Q: What chemical problem does this site on a bacterial toxin pose for a binder?

A: It mixes acidic side chains with greasy patches and exposed backbone, so a binder must accommodate charge, shape and hydrogen bonding together. All structures and outcomes here are computer predictions, unconfirmed by experiment.

Q: The target sequence is: MRNKRIEFNTEKNDWLKKERGISFEEVIRAIESEAGLLDDVQHSLHKHQHVFVINMRGYAYNVPYVEDEEKIFLKTAYPSRKAKKIYKLK

The starting design, an 81-residue minibinder, is: DEEFRALQGMFIRALGRLIRDFVRGSPELRELARRAREVEGDREAFRRVVREIMAVVERNAGQISALSLRQVRYLSRLALQ

The two are predicted to dock like this:
């Protein structure tokens, strides 16, 4: 089974930990879990980007990312009230 | 109903990712994905296509990324319940 590398900017990760109490490490665990990756949609504004929709601690998060042949690069992560309703999360 | 349609959309998008990640490509999966989109809203027709898709996916699991395989497996179980 093949795994593409998932990478991120460490400064952004530090910011996420400080300002939102989340980390890309948690995001990656959710993406790689059986039921944590809910959806993968095209970004509404930046059409070259996609957005993972994940379940983390029972709440939905949007995770914009870009991808090439070798890696997935996570740009940020933020909670999503719309995804919570759509995917029947609390 | 809206819950089923949401699940259909999630599965079709997950399959799209799986196909993009497929090492050698799969004309068979691309055709099945097209059929899955064509039967949107028809619960039984969609379930039949999902079964065909999963047969192909499982035969080719070694050529599919772990992320895509896990997501498609999970969503297929929900669709076929």
């Amino acid at each position: 089974m093949r795994n593409k590398r998932i990478e991120f900017n460490t400064e952004k990760n530090d910011w996420l930990k400080k300002e939102r109490g989340i980390s890309f490490e948690e995001v990656i665990r959710a993406i790689e879990s059986e039921a944590g990756l809910l959806d993968d949609v095209q970004h509404s504004l930046h059409k070259h980007q996609h957005v993972f929709v994940i379940n983390m601690r029972g709440y939905a998060y949007n995770v914009p990312y870009v991808e090439d042949e070798e890696k997935i690069f996570l740009k940020t992560a933020y909670p999503s009230r719309k995804a919570k309703k759509i995917y029947k999360l609390k | 109903d809206e819950e089923f349609r949401a699940l259909q959309g999630m599965f079709i998008r997950a399959l799209g990712r799986l196909i993009r990640d497929f090492v050698r490509g799969s004309p068979e999966l691309r055709e099945l994905a097209r059929r899955a989109r064509e039967v949107e809203g028809d619960r039984e027709a969609f379930r039949r296509v999902v079964r065909e898709i999963m047969a192909v996916v499982e035969r080719n699991a070694g050529q599919i990324s772990a992320l895509s395989l896990r997501q498609v497996r999970y969503l297929s179980r929900l669709a076929l319940q």

The first round is D21M+I64E. Binder Asp21, in helix 1, lies near the like-charged target Glu67, while loop residue Ile64 grazes target Met1 and Arg2. Does the pair cost any binding?

A: Yes, predicted binding falls sharply, and no reliable pose emerges. Either replacement could be responsible.

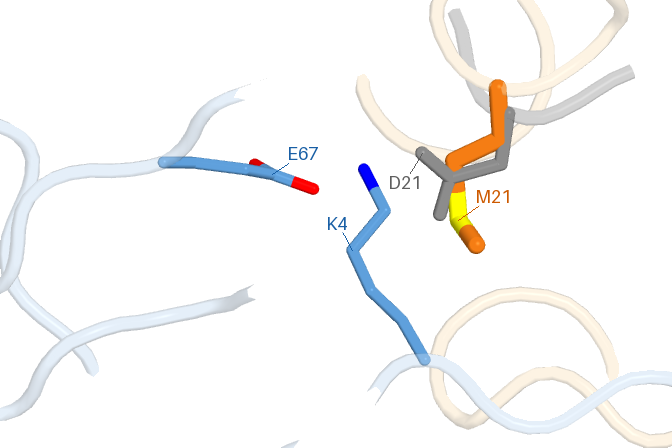
D21M laid onto the earlier pose near target Lys4 and Glu67, with the old side chain gray, the new one orange and target residues blue. Throughout, dashed lines are the polar contacts of just the one model drawn; the text counts only contacts that most of the models share.

Q: Binder Tyr74, in helix 4, rests against target Glu34 and Ala35. Would Y74I tighten or loosen the grip?

A: Loosen it greatly, in the prediction, leaving the pose uncertain. A branched isoleucine probably cannot cover this target loop as a flat ring does.

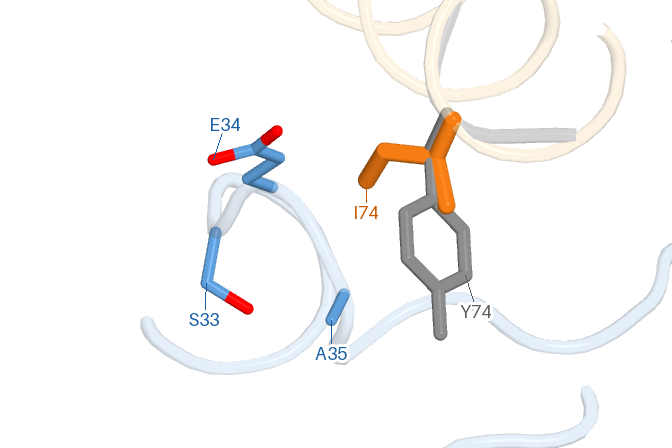
Y74I laid onto the earlier pose beside target Ser33, Glu34 and Ala35.

Q: Binder Arg17, in helix 1, forms salt bridges with target Asp40 and Glu67 and a hydrogen bond with Tyr65. Does R17Y reduce binding?

A: Yes, predicted binding drops, with no dependable pose. Tyrosine can donate a hydrogen bond but lacks the positive charge that presumably suits those acids.

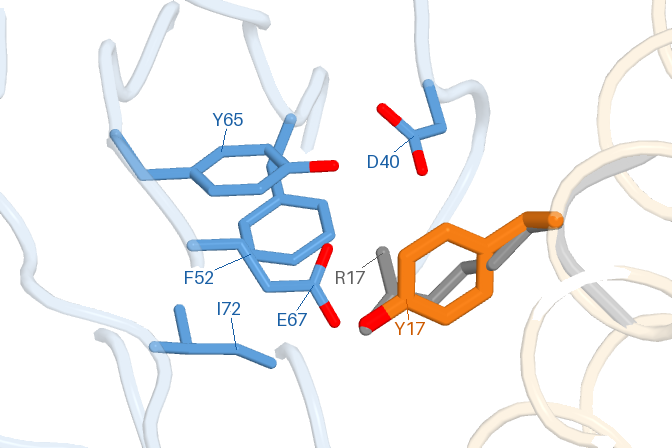
R17Y laid onto the earlier pose near target Asp40, Tyr65 and Glu67.

Q: Binder Arg73, in helix 4, only brushes target Met1. Say what R73Y does to the interaction.

A: Nothing notable; the modelled interaction holds. The tyrosine finds no lasting partner, suggesting a peripheral position, although binder Asp21, Gly62 and Ile64 gain backbone hydrogen bonds at the target's N-terminus. The starting design remains the current lead.

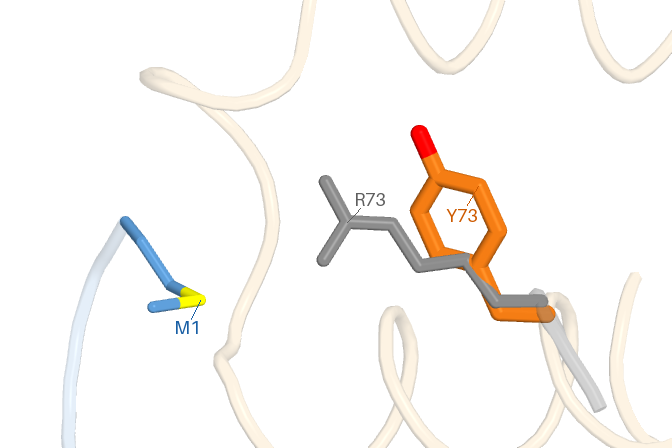
R73Y near target Met1.

Q: Binder Asp21 sits near the negative charge of target Glu67. Does the D21I variant bind more tightly or more loosely than the current lead?

A: Much more loosely, by prediction, and without a trustworthy pose. Removing an apparent repulsion is not enough; the position may need a small polar side chain.

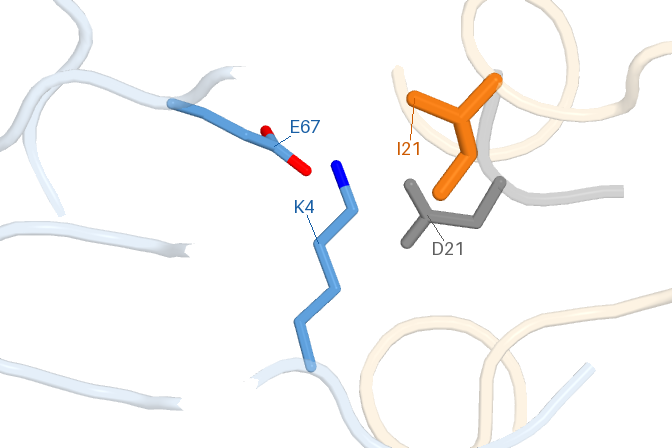
D21I near target Lys4 and Glu67.

Q: Next is R17M+R77K. Binder Arg17 engages target Asp40, Tyr65 and Glu67, and Arg77, in helix 4, pairs with target Glu34. Is binding worse or better?

A: Far worse in the model, which settles on no pose. Lysine keeps its charge and methionine has none, so position 17 is the likelier cause, though the two are not separated.

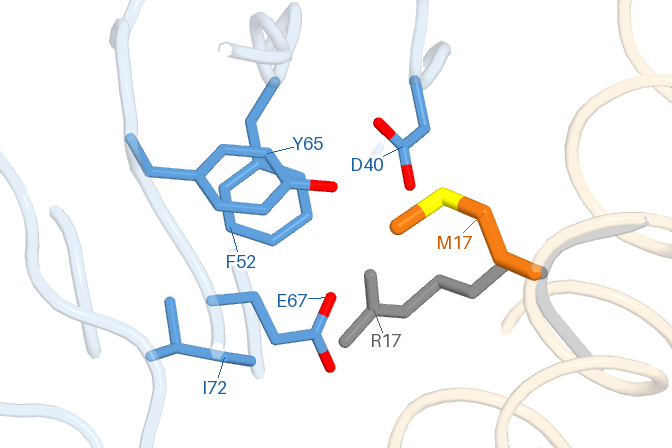
R17M laid onto the earlier pose near target Asp40, Tyr65 and Glu67.

Q: Binder Arg37, in helix 2, and Leu78, in helix 4, have no steady hold on the target. Does R37K+L78K cost any binding?

A: No, it gains predicted binding and becomes the current lead. Neither lysine makes steady contact. Elsewhere, binder Arg20 meets target His50, and Asp21 gains a backbone hydrogen bond with target Arg2 and a salt bridge with Lys4, while binder Glu3 and Met10 lose some packing. The benefit seems indirect and cannot be assigned to either lysine.

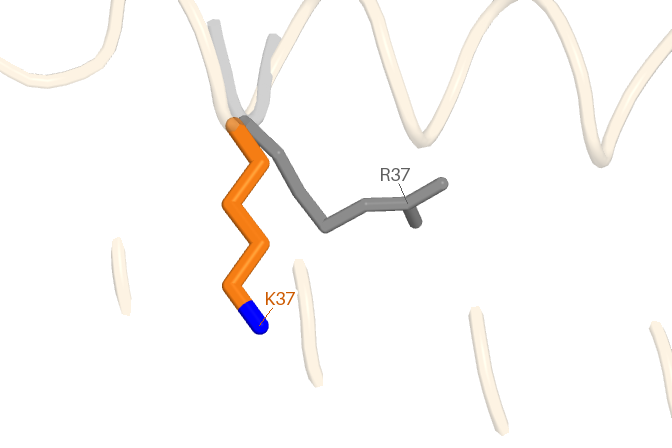
R37K, with no target residue close enough to draw.

Q: Binder Ala66, in helix 4, touches target Met1 and bonds backbone to backbone with Arg2. Would A66T tighten or loosen the grip?

A: Neither, likely; predicted binding is similar, so alanine stays. Threonine keeps the backbone bond and adds hydrogen bonds to target Arg2 and Asn3. Losses elsewhere, including the bond from binder Gly62 to target Met1, may offset these.

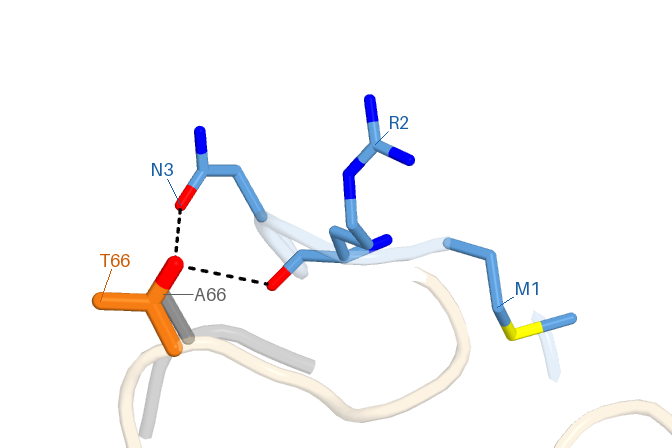
A66T beside target Met1, Arg2 and Asn3.

Q: Binder Asp21 now bonds with target Arg2 and Lys4, still close to Glu67. Does D21E reduce binding?

A: Yes, modelled binding declines. Glutamate loses both bonds but remains near target Glu67, and binder Arg20 loses its salt bridge to target Asp40. With the charge unchanged, the extra length probably misplaces the carboxylate.

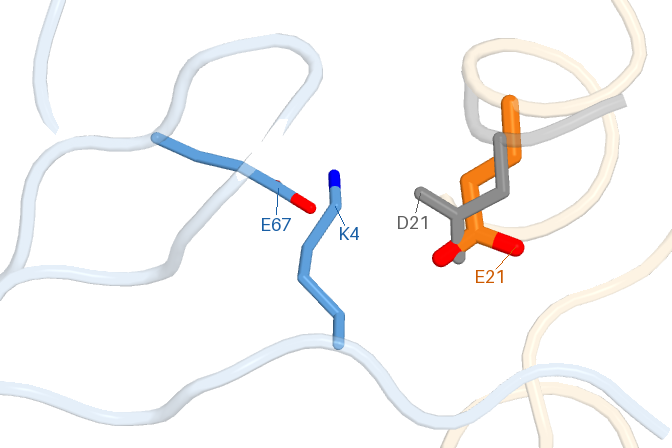
D21E near target Lys4 and Glu67.

Q: In the current lead, binder Arg17 lies against target Asp40 and bonds with it, Glu67 and Tyr65. Say what R17Y does in this setting.

A: It greatly loosens the predicted interaction, and the pose is again unresolved. In both settings, a neutral ring seems a poor substitute for a cation between two acids.

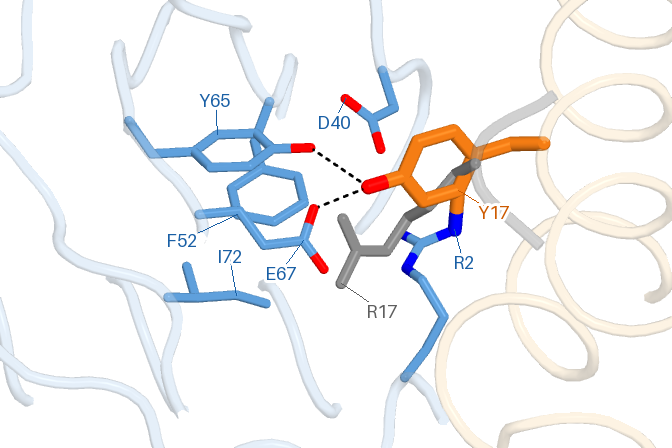
R17Y near target Asp40, Phe52, Tyr65 and Glu67.

Q: R17L+Q63E changes that same binder arginine along with loop residue Gln63, which skims target Met1 and Arg2. Does this variant bind more tightly or more loosely?

A: Far more loosely, the prediction says, with no convincing pose. Leucine cannot form salt bridges, which fits the other results at position 17, but the new glutamate may contribute too.

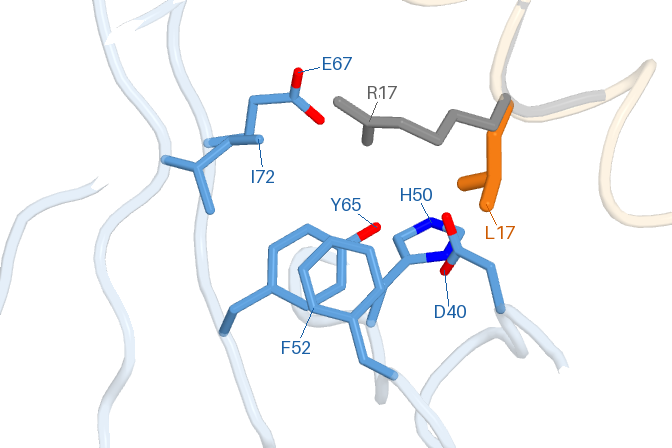
R17L laid onto the earlier pose near target Asp40, Tyr65 and Glu67.

Q: Binder Asp21 has partners in target Arg2 and Lys4, and a like charge in Glu67. Is binding worse or better with D21G?

A: Worse, as computed. Glycine keeps no steady contact, and binder Gly62 loses its backbone bond to target Met1. Aspartate's polar contacts apparently outweigh the repulsion, and glycine may also weaken the helix.

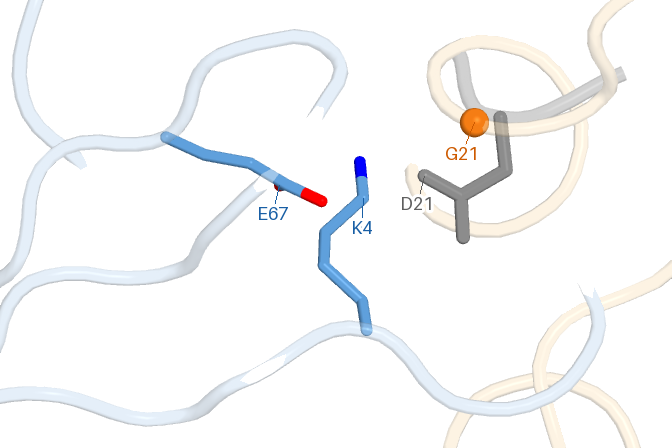
D21G near target Lys4 and Glu67.

Q: Binder Gln71, in helix 4, leans on target Leu37. Does Q71H cost any binding?

A: No, predicted binding improves, and His71 joins the two lysines in the current lead. It keeps that packing, hydrogen-bonds to the backbone of target Leu37 and reaches Asp39. A rigid ring that both packs and bonds plausibly suits this strand edge. Binder Met10 also regains target Leu38, though the contacts with target His50 and Lys4 lapse.

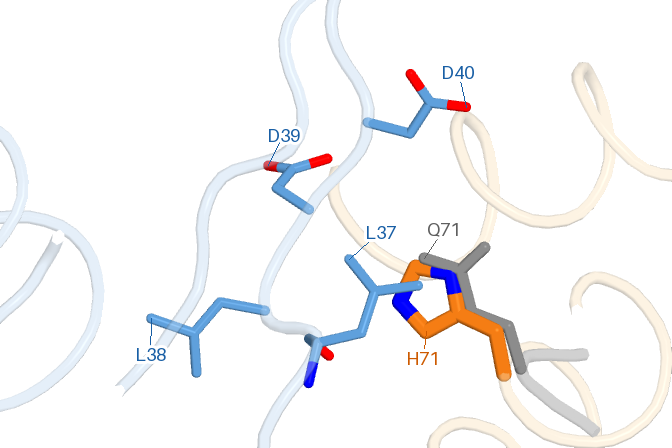
Q71H beside target Leu37, Leu38, Asp39 and Asp40.

Q: In helix 4, binder Arg70 bonds to the backbone of target Glu32 and lies against Glu32 and Glu34, while Tyr74 covers target Glu34 and Ala35. Would R70Y+Y74H tighten or loosen the grip?

A: Loosen it markedly, in the model. His74 keeps the packing, but Tyr70 hardly reaches target Glu32, and several contacts elsewhere disappear. That points toward the lost arginine without clearing the histidine.

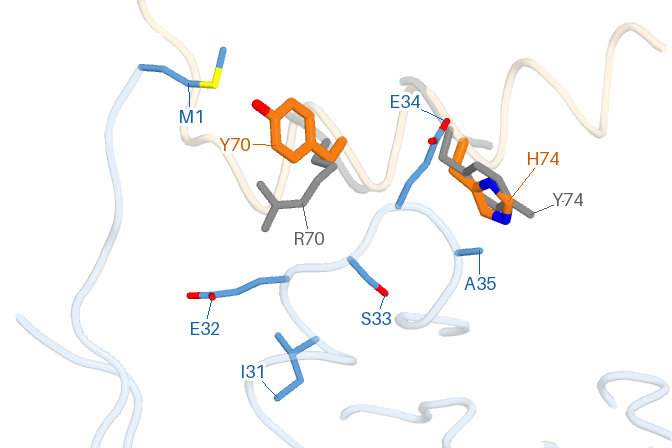
R70Y+Y74H near target Glu32, Glu34 and Ala35.

Q: Binder Arg20, in helix 1, forms a salt bridge with target Asp40. Does R20I reduce binding?

A: Yes, predicted binding falls steeply. Isoleucine finds no steady partner, and binder Gly62 and Ile64 lose their backbone bonds to the target's N-terminus. The salt bridge may help hold the whole binder in register.

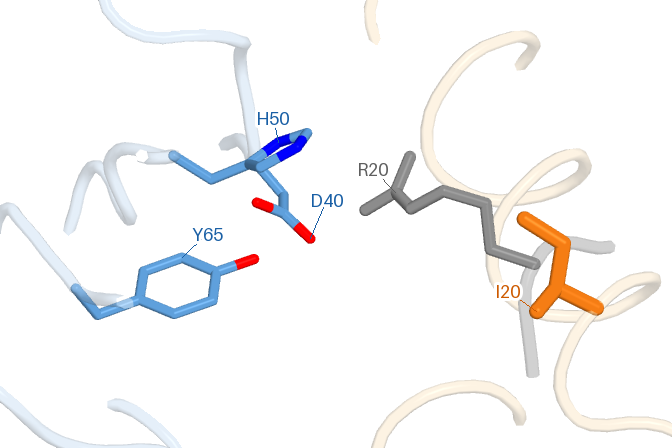
R20I near target Asp40, His50 and Tyr65.

Q: Binder Glu3, in helix 1, currently has no stable contact, and loop residue Ser65 grazes target Arg2. Say what E3Q+S65N does to the interaction.

A: Nothing notable is predicted, and neither is kept. Gln3 rests on target Lys88, Asn65 brushes target Arg2, Asn3 and Lys4, and binder Asp21 recovers its salt bridge. These edge contacts seem to add little.

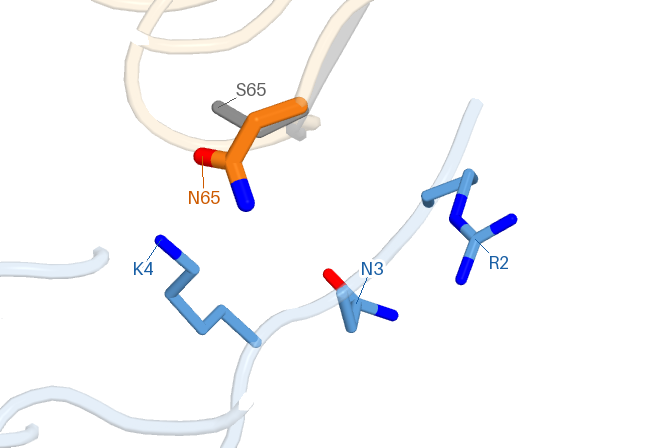
S65N near target Arg2, Asn3 and Lys4.

Q: Binder Arg13, in helix 1, pairs with target Asp39, and Arg70 holds target Glu32 and Glu34. Does R13S+R70A bind more tightly or more loosely than the current lead?

A: Much more loosely, by prediction. Ser13 makes a hydrogen bond to target Asp39, Ala70 makes no steady contact, and added contacts from binder Arg17 and Arg20 do not compensate. Removing two cations from an acidic surface is the likely cause, though each one's share is unknown.

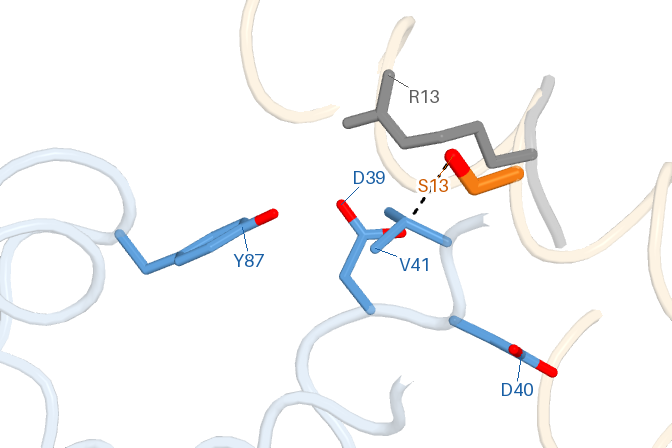
R13S near target Asp39, Asp40, Val41 and Tyr87.

Q: Binder Leu67, in helix 4, nestles against target Ile31, Leu37 and Phe52. Is binding worse or better with L67F?

A: Far worse, as modelled. Phenylalanine touches the same residues, but binder Gly62, Ile64 and Ala66 all lose backbone bonds to the target's N-terminus. The larger ring probably pushes this part of the binder out of position.

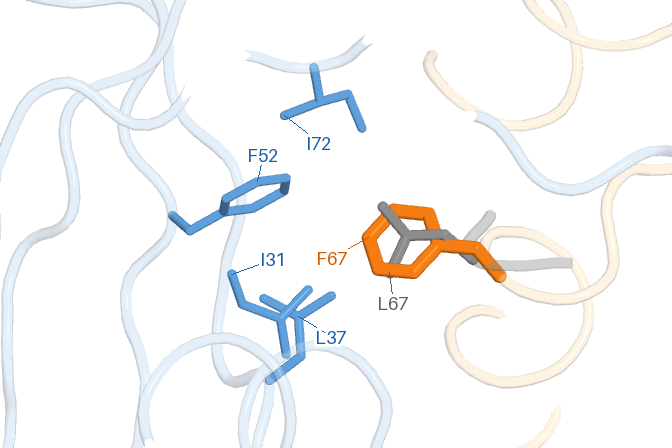
L67F against target Ile31, Leu37, Phe52 and Ile72.

Q: Binder Ala6, in helix 1, has no steady contact, and loop residue Gln63 skims target Met1 and Arg2. Does A6V+Q63R cost any binding?

A: No, predicted binding rises, and both are kept. Val6 packs against target Tyr87, while Arg63 only brushes target Arg2. Added hydrophobic contact is a plausible reason, but neither replacement is tested alone.

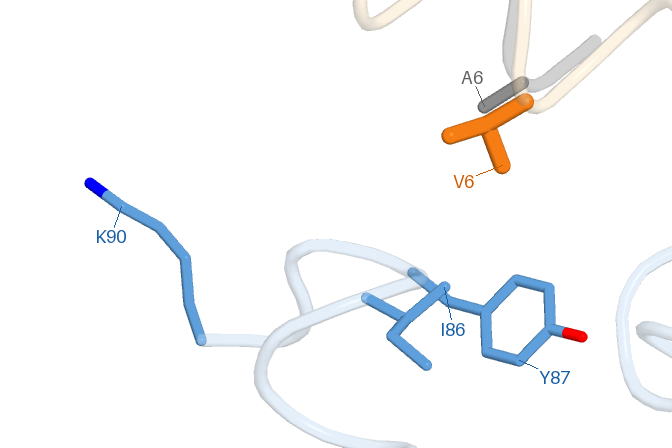
A6V near target Ile86, Tyr87 and Lys90.

Q: Which design is best overall?

A: The one carrying A6V+R37K+Q63R+Q71H+L78K, with a confidently modelled interface and far better predicted binding than the start.

Its sequence is: DEEFRVLQGMFIRALGRLIRDFVRGSPELRELARRAKEVEGDREAFRRVVREIMAVVERNAGRISALSLRHVRYLSRKALQ

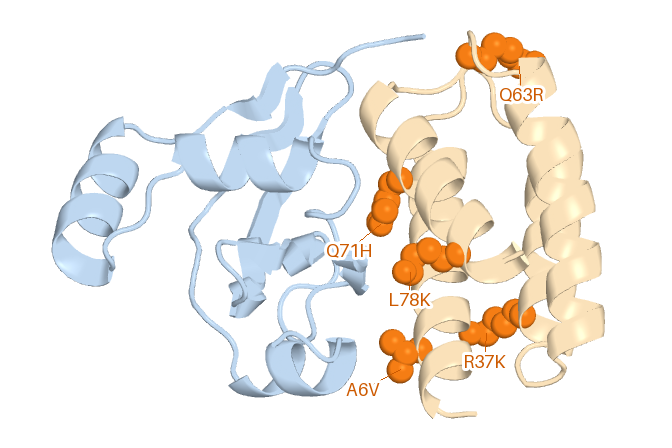
The final complex, with the target pale blue, the binder pale orange and side chains that differ from the start as orange spheres.

Q: What does this target want from a binder?

A: The predictions favor positive charge along helix 1, with binder Arg17 and Arg20 facing target Glu67 and Asp40. Binder Arg13, opposite target Asp39, and Arg70, at target Glu32, also look valuable, though they change only in paired replacements. At binder position 21, aspartate beats every alternative tried, despite the nearby acid.

On helix 4, they favor fitted shapes: leucine at 67 against target Ile31 and Phe52, histidine at 71 bonding to the target Leu37 backbone, and tyrosine at 74 over target Glu34 and Ala35. Binder Val6 and Met10 supply hydrophobic cover for target Tyr87, and the backbone of binder Ile64 and Ala66 pairs with target Arg2.

They disfavor neutral replacements for the arginines facing the acidic strands, extra bulk at binder position 67, isoleucine at 74, and changes that disturb the backbone pairing with the target's N-terminus.